# A helical minibinder against an Alcanivorax LuxR-type protein

The binder covers a largely hydrophobic surface on an HTH luxR-type domain-containing protein from Alcanivorax. A leucine-rich helix near the target's N-terminus forms one side, and a patch of strands with an adjoining loop forms the other. The binder has 72 residues in three helices.

Target sequence: MSSIALNTLPNQLDGLAARTQLLENLLDSCCSAFAVCDAEGEIQYCNRAAKRLLKSLSPQAALALQRGRNRQAFQHAVQELSQSPTRRPVVTLRLDQKRVLATLSSLALPGEDWVRMVFHHPRTVEARDLQGFACHYALTPKETRVAEQLACGRSVAEIAEQQGRSVQTVRCHLKSLFQKTATHSQCELVALINRHEWRLP

Starting binder sequence: RDEFEELAEAYARALRRAIDKGDVEDVLLLAYFAFSRFERFAKSNGSNPSDFEEFIEMLDTAFDRLIKFIFR

Predicted complex (target, then binder):
Amino acid sequence: MSSIALNTLPNQLDGLAARTQLLENLLDSCCSAFAVCDAEGEIQYCNRAAKRLLKSLSPQAALALQRGRNRQAFQHAVQELSQSPTRRPVVTLRLDQKRVLATLSSLALPGEDWVRMVFHHPRTVEARDLQGFACHYALTPKETRVAEQLACGRSVAEIAEQQGRSVQTVRCHLKSLFQKTATHSQCELVALINRHEWRLP
Amino acid sequence: RDEFEELAEAYARALRRAIDKGDVEDVLLLAYFAFSRFERFAKSNGSNPSDFEEFIEMLDTAFDRLIKFIFR
Repeated sequence: MSSIALNTLPNQLDGLAARTQLLENLLDSCCSAFAVCDAEGEIQYCNRAAKRLLKSLSPQAALALQRGRNRQAFQHAVQELSQSPTRRPVVTLRLDQKRVLATLSSLALPGEDWVRMVFHHPRTVEARDLQGFACHYALTPKETRVAEQLACGRSVAEIAEQQGRSVQTVRCHLKSLFQKTATHSQCELVALINRHEWRLP
Repeated sequence: RDEFEELAEAYARALRRAIDKGDVEDVLLLAYFAFSRFERFAKSNGSNPSDFEEFIEMLDTAFDRLIKFIFR
């Protein structure tokens, strides 16, 4: 893509529409599945990946954000953001029989109190590039193995059972992971692991 | 008109901040909403594009920086 497309259009209004379409295409190709919502959970924008994800999980996934446990989880996270806008709370959304993790962040959009939701899936395949993650946060081999299992969607209890270790031992590693990654919950840690590939260098 | 200029300056500041942080998603979203809101405003007022020329130039400059940032 080039600045030529921005400057060669015959009408500046047509040029704005072309730039808007280009930005929408970039949001679809360069970003993970995300939505932009108001404080009540009404979706204002959703990229193509998020539309596919939500539709595959529930025919009425957009309404699910405004109902029941999902609404309560969303509202709690929004309140967290209003108190500490630099935080990135993670919510678990329950859509029919499935669960989706989403990271919320403040969207500094002038004139609006909107939030961005980035949707994550637990990985079912072995760690892809946890070596990079582990190096970045100076994780020990044991901490890396715990992070790997969490990225695969296993609970602390499942990790402890599989490794033949106590739940307390796994929790100790998780606490160290929280400190090293500056996260405050298991959900935040998993979301961080899943979002590492979207960071710019 | 003063409202529009304040909104434009707010978007420019937010875009600059997001570019400095390197948050690609924030940059893309801010740019998307800035362009779409400006387009809507211009259509609603039946506006002559020259009335918005300075704002359009600012958006074009921000967009060029965004593209270079993403694809460098």

At the start, binder helix 2 lies across both the target's helix (L16, L23, L27) and its strands (F34, V36, Y45). Binder helix 3 follows the same target helix, while helix 1 rests on the target loop at L109 and P110. All structures and effects on binding here are a prediction model's presumably reasonable guesses, and none is measured. Substitutions always refer to the binder, and each design is built from and compared with the best design so far.

## The strand patch and the N-terminal helix

With E25D, L29E and F63W, computed binding goes down. In the starting design, binder E25 forms a salt bridge with target R116, binder L29 sits among target L27, F34, V36 and L107, and binder F63 covers target L22 and L23. The variant cannot be placed reliably, so its contacts are unknown. Burying a carboxylate at position 29 is a plausible cost, though either companion substitution could contribute.

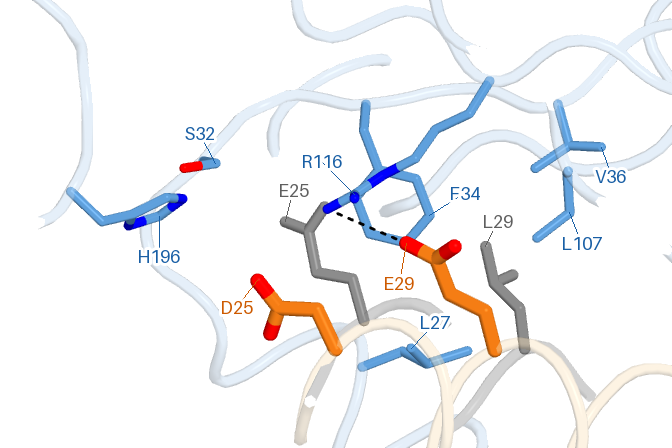
L29E and E25D near target L27, F34, V36, L107 and R116, with old side chains gray, new ones orange and target residues blue. Each close-up shows one of several predicted models, with close polar atoms joined by dashes; some don't hold up in repeat predictions, and the text doesn't count them.

The next design combines L29Q, E39V and D60Y, and computed binding goes up. Binder Q29 gives up target V36 and L107 but keeps L27 and F34 and hydrogen-bonds to R116, which loses its salt bridge to binder E25. Binder V39 reaches target L16 as well as A17. Where binder D60 pairs with target R19, the tyrosine lies against G15, L16 and R19 and hydrogen-bonds to the backbone of Q12 and L16. Fuller coverage of the target helix may explain the gain, although no substitution is isolated. All three are carried forward.

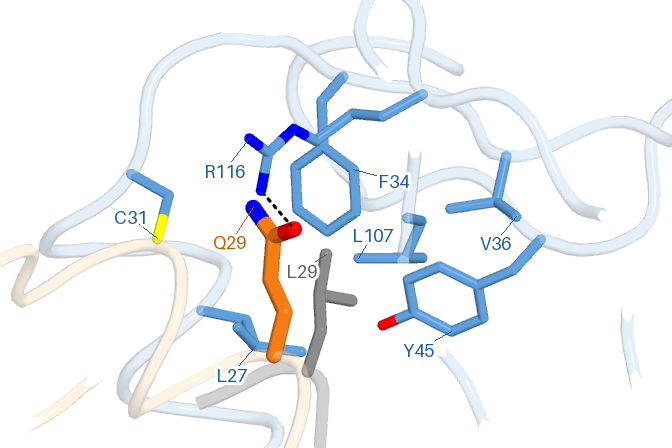
L29Q among target L27, F34, V36, L107 and R116.

Pairing E25D with Y60L sends computed binding sharply down. Beforehand, binder E25 touches target C31 and hydrogen-bonds to the backbone of S32, while binder Y60 bonds to the target helix. No dependable arrangement emerges afterward. Aspartate may be too short for the first bond, and a leucine side chain cannot replace tyrosine's hydrogen bonding.

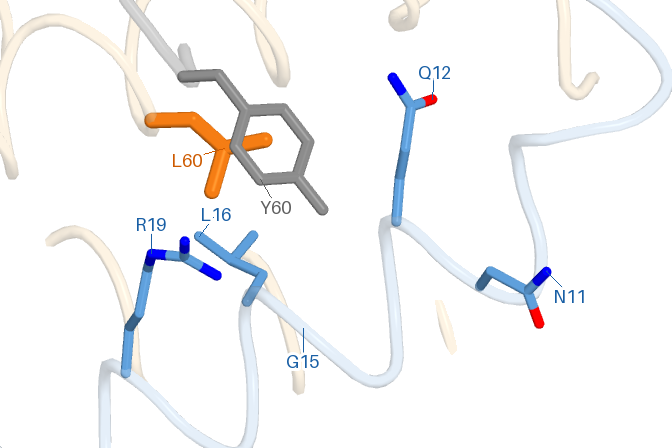
Y60L beside target Q12, G15, L16 and R19.

## Along the binder's central helix

F35I and R37A together bring computed binding far down. Binder F35 spans target L16, T20 and L23, whereas binder R37 only grazes target P110 and E112 in the best design so far. Loss of the broad aromatic ring is therefore the more obvious suspect, but the variant's position is uncertain and the two effects cannot be separated.

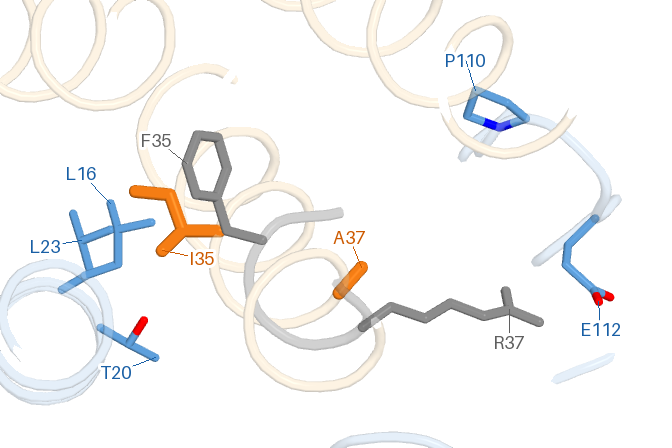
F35I and R37A with target L16, T20, L23, P110 and E112.

With L28I and S36Q, computed binding goes up by a large margin. Binder L28 contacts only target L26, while isoleucine reaches L26, L27, C31 and C187. Binder position 36 just brushes target T20 with either side chain. Elsewhere, binder K43 gains target L13, and binder Q29 packs less against target R116 while keeping its hydrogen bond. The contacts suggest that isoleucine's branching suits this nonpolar patch, though S36Q may share the credit. Both substitutions join the earlier three in the best design so far.

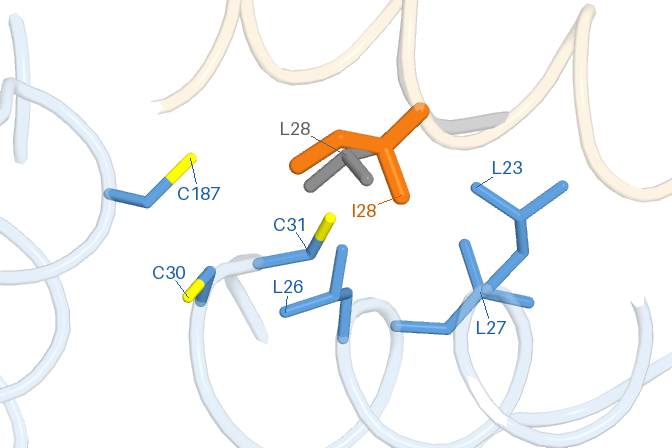
L28I near target L26, L27, C31 and C187, with the earlier binder overlaid on the new pose.

When Q29E, F33Q and F63Y are added, computed binding goes down steeply. Binder Q29 hydrogen-bonds to target R116, binder F33 nestles among target V36, Y45, L107, L109 and W114, and binder F63 lies on target R19, L22 and L23. The variant yields no trustworthy complex. Each substitution adds polarity beside hydrophobic groups, which probably outweighs any attraction between the new glutamate and target R116.

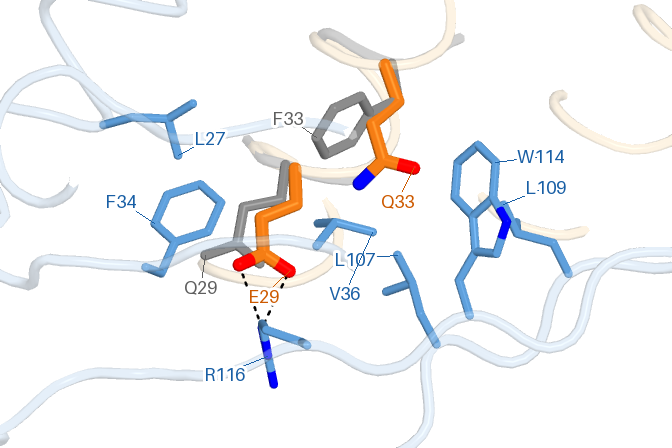
Q29E and F33Q with target L27, F34, V36, L109, W114 and R116.

## Binder helix 3 and the target's leucines

A design carrying L59Q and Y60K takes computed binding a long way down. Binder residue 59 loses its hold on target L16. Lysine at binder position 60 retains only target R19, a like charge, and lacks the tyrosine's backbone hydrogen bonds. The binder also shifts, losing contacts with target L9 and L13. Its Y32 gains a hydrogen bond to target E24, apparently too little to compensate.

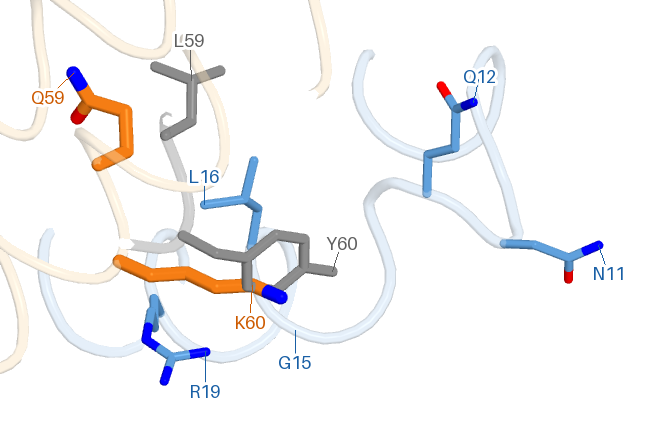
Y60K and L59Q alongside target Q12, G15, L16 and R19.

After D23S and F63M, computed binding drops sharply. Binder D23, in a loop, touches target S155, and binder F63 lays its ring across target R19, L22 and L23. Flexible methionine may cover that surface less well than a flat ring, but there is no reliable model of the new contacts, and the loop substitution could also matter.

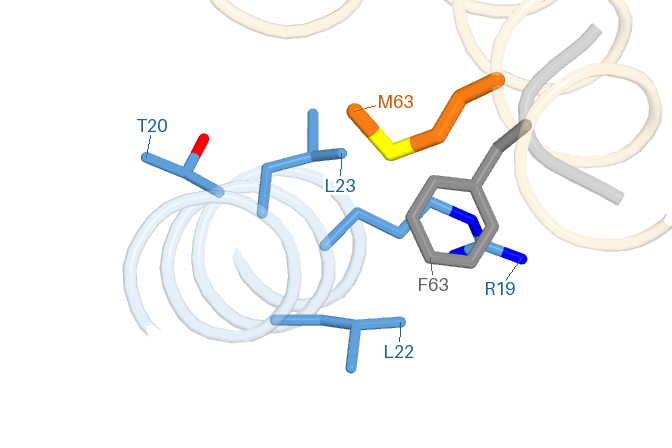
F63M next to target R19, T20, L22 and L23.

Y60I comes with F71M, and computed binding goes far down. Isoleucine at binder position 60 keeps only target R19, giving up Q12, G15 and L16. Binder F71 rests on target L26, whereas methionine finds no lasting partner. A new salt bridge between binder D64 and target R19 does not rescue the design. As with Y60L, the result suggests that hydrophobicity alone cannot stand in for the tyrosine.

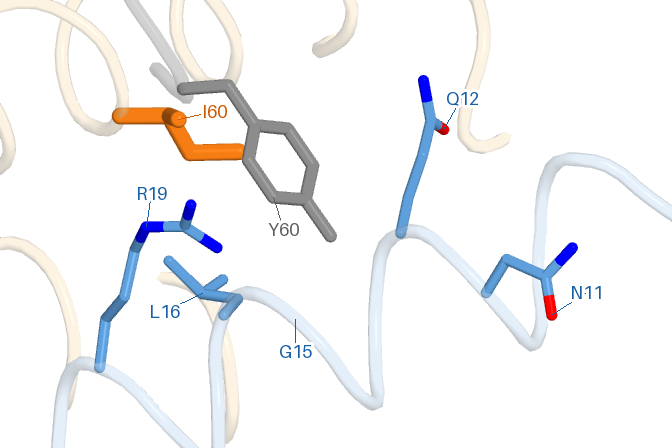
Y60I with target Q12, G15, L16 and R19.

Combining D26N, V39A and F63Y lowers computed binding greatly. Binder N26 still touches target R116 but lacks aspartate's salt bridge, and binder A39 hardly reaches target L16, which valine contacts. Binder Y63 keeps the same target partners as phenylalanine, although binder F71 comes off target L26. The lost charge pair and thinner packing are plausible causes, so the tyrosine cannot be singled out.

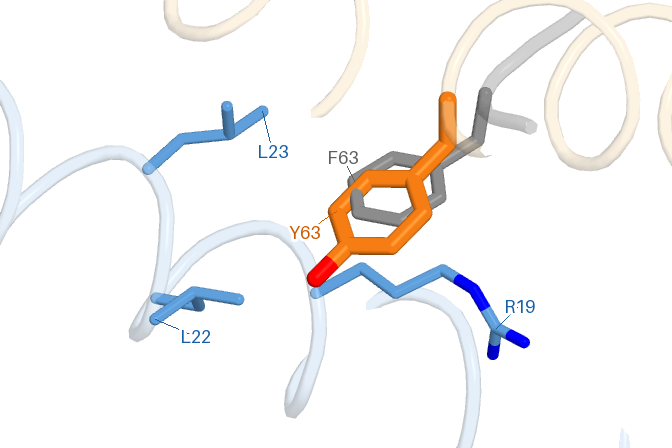
F63Y against target R19, L22 and L23.

## The rim and its neighbors

With I19F and L30I, computed binding goes down. Binder I19 only skims target R171, and phenylalanine makes no consistent contact. Binder L30 sits against target L109, while isoleucine merely brushes L107, A108 and L109. Binder K43 also loses target L13. Leucine's shape may fit this loop better, or the bulkier residue 19 may disturb the binder itself.

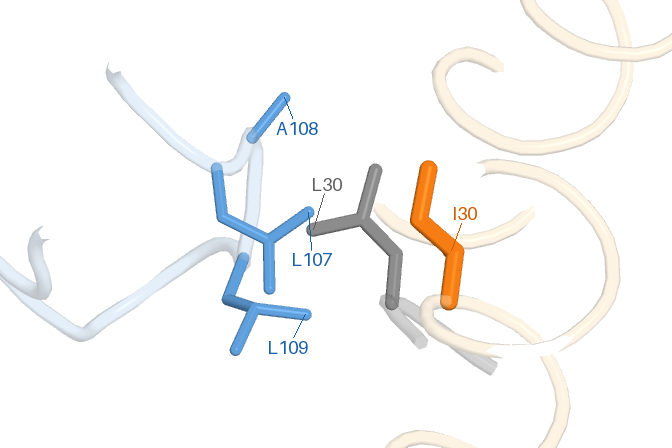
L30I beside target L107, A108 and L109.

Q29L, L59V and I70V together push computed binding steeply down. The restored binder L29 regains target V36 and L107 but gives up the hydrogen bond to R116. Nearby, binder E25 loses its hydrogen bonds to target S32, and binder I28 leaves target C31. Binder V59 still meets target L16, while V70 drops isoleucine's faint contacts with target L26, S185 and C187. The polar bonds around position 29 may be worth more than extra hydrophobic contact, though the two valines complicate that reading.

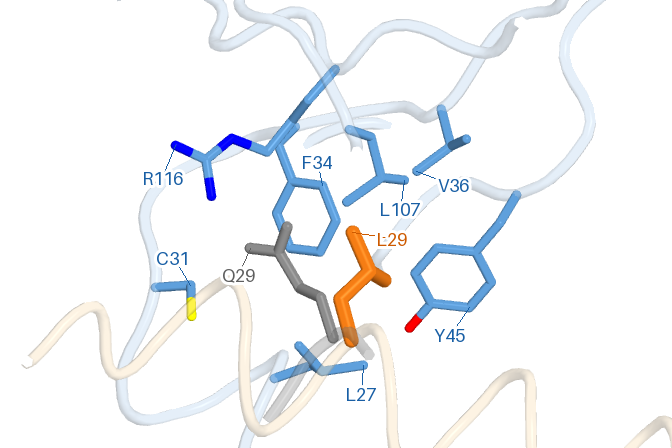
Q29L among target L27, C31, F34, V36, L107 and R116.

For K21R with L59I, computed binding falls a long way. Binder K21 leans on target A157, but arginine has no stable contact, and binder residue 59 now only grazes target L16. The binder shifts, its A31 losing target L23 and its Y32 losing target T20, while other contacts form near target C30 and C31. The local changes do not readily explain so large an effect.

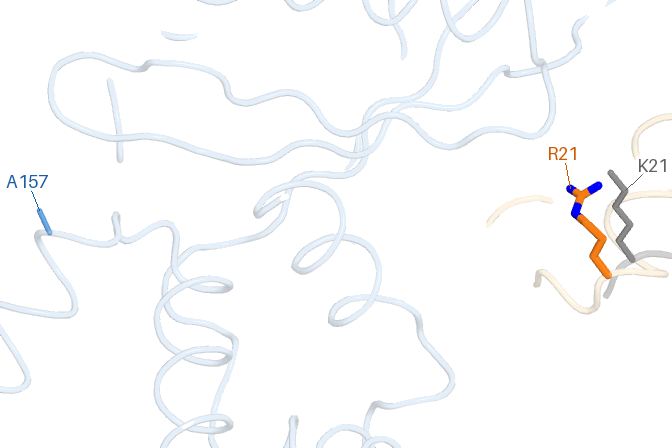
K21R near target A157.

## The aromatic contacts and the target loop

Introducing F33T and K43R drives computed binding sharply down. Binder F33 fills the patch formed by target V36, Y45, L107, L109 and W114, and binder K43 touches target L13. The variant has no well-defined placement. Threonine is probably too small and polar to replace the ring, although the arginine's share is unknown.

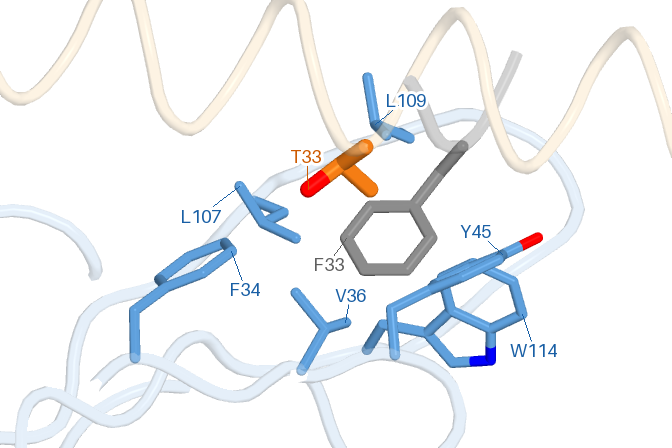
F33T with target V36, Y45, L107, L109 and W114.

With F33W and I67Q, computed binding again goes far down. Binder I67 makes only light contact with target L22 and L26, in contrast to the well-surrounded binder F33. The new contacts cannot be read with confidence. Tryptophan may be too large for the site, or glutamine may disrupt packing along binder helix 3.

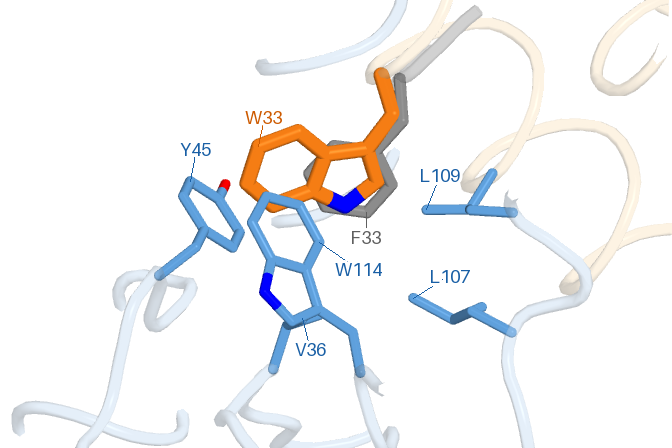
F33W among target V36, Y45, L107, L109 and W114.

L7I, A10L and F63K are made together, and computed binding goes down heavily. Binder L7 and A10 both rest on target P110, and binder F63 covers target R19, L22 and L23. No convincing complex is predicted afterward. Lysine would put a positive charge beside an arginine and two leucines, and a larger residue 10 could crowd the target loop.

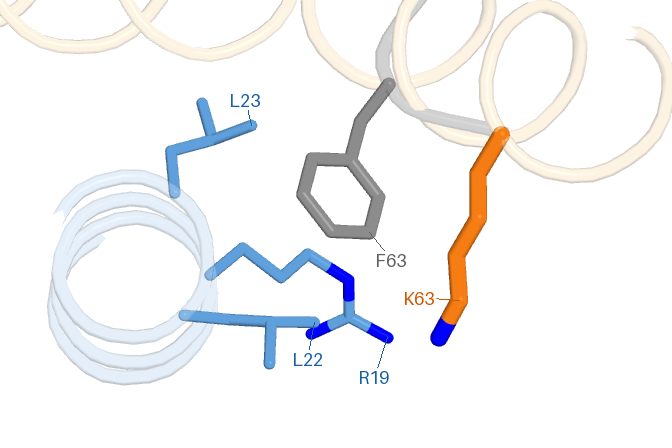
F63K near target R19, L22 and L23, with the variant overlaid on the earlier design's pose.

## The whole interface

The best design overall carries L28I, L29Q, S36Q, E39V and D60Y. Its computed binding is far above that of the start, and its interface is predicted with confidence.

Final binder sequence: RDEFEELAEAYARALRRAIDKGDVEDVIQLAYFAFQRFVRFAKSNGSNPSDFEEFIEMLYTAFDRLIKFIFR

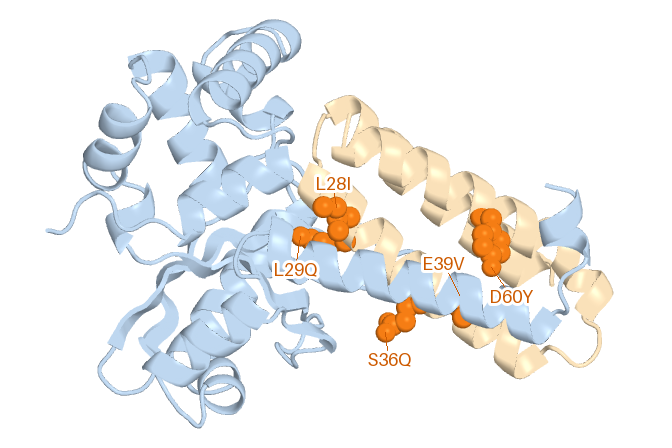
The final complex, with the target pale blue, the binder pale orange and side chains that differ from the start as orange spheres.

The predictions favor a closely fitted hydrophobic face on binder helices 2 and 3, although every design changes several residues, so preferences at single positions remain inferences. On the binder, that means isoleucine at 28 for the patch around target L27 and C187, phenylalanine at 33 against the strands and loop, and phenylalanines at 35 and 63 around target L23. Target L16 is best covered by valine at binder position 39, leucine at 59 and tyrosine at 60, which offers both a ring and hydrogen bonds to the target backbone.

The favored polar residues have specific partners: binder E25 bonds to target S32, and binder D26 and Q29 engage target R116. The predictions argue against glutamate at binder position 29, smaller polar or bulkier residues at 33, and aliphatic or positive side chains in place of Y60. No design that replaces binder F63 raises computed binding, and even conservative substitutions at the rim deserve caution.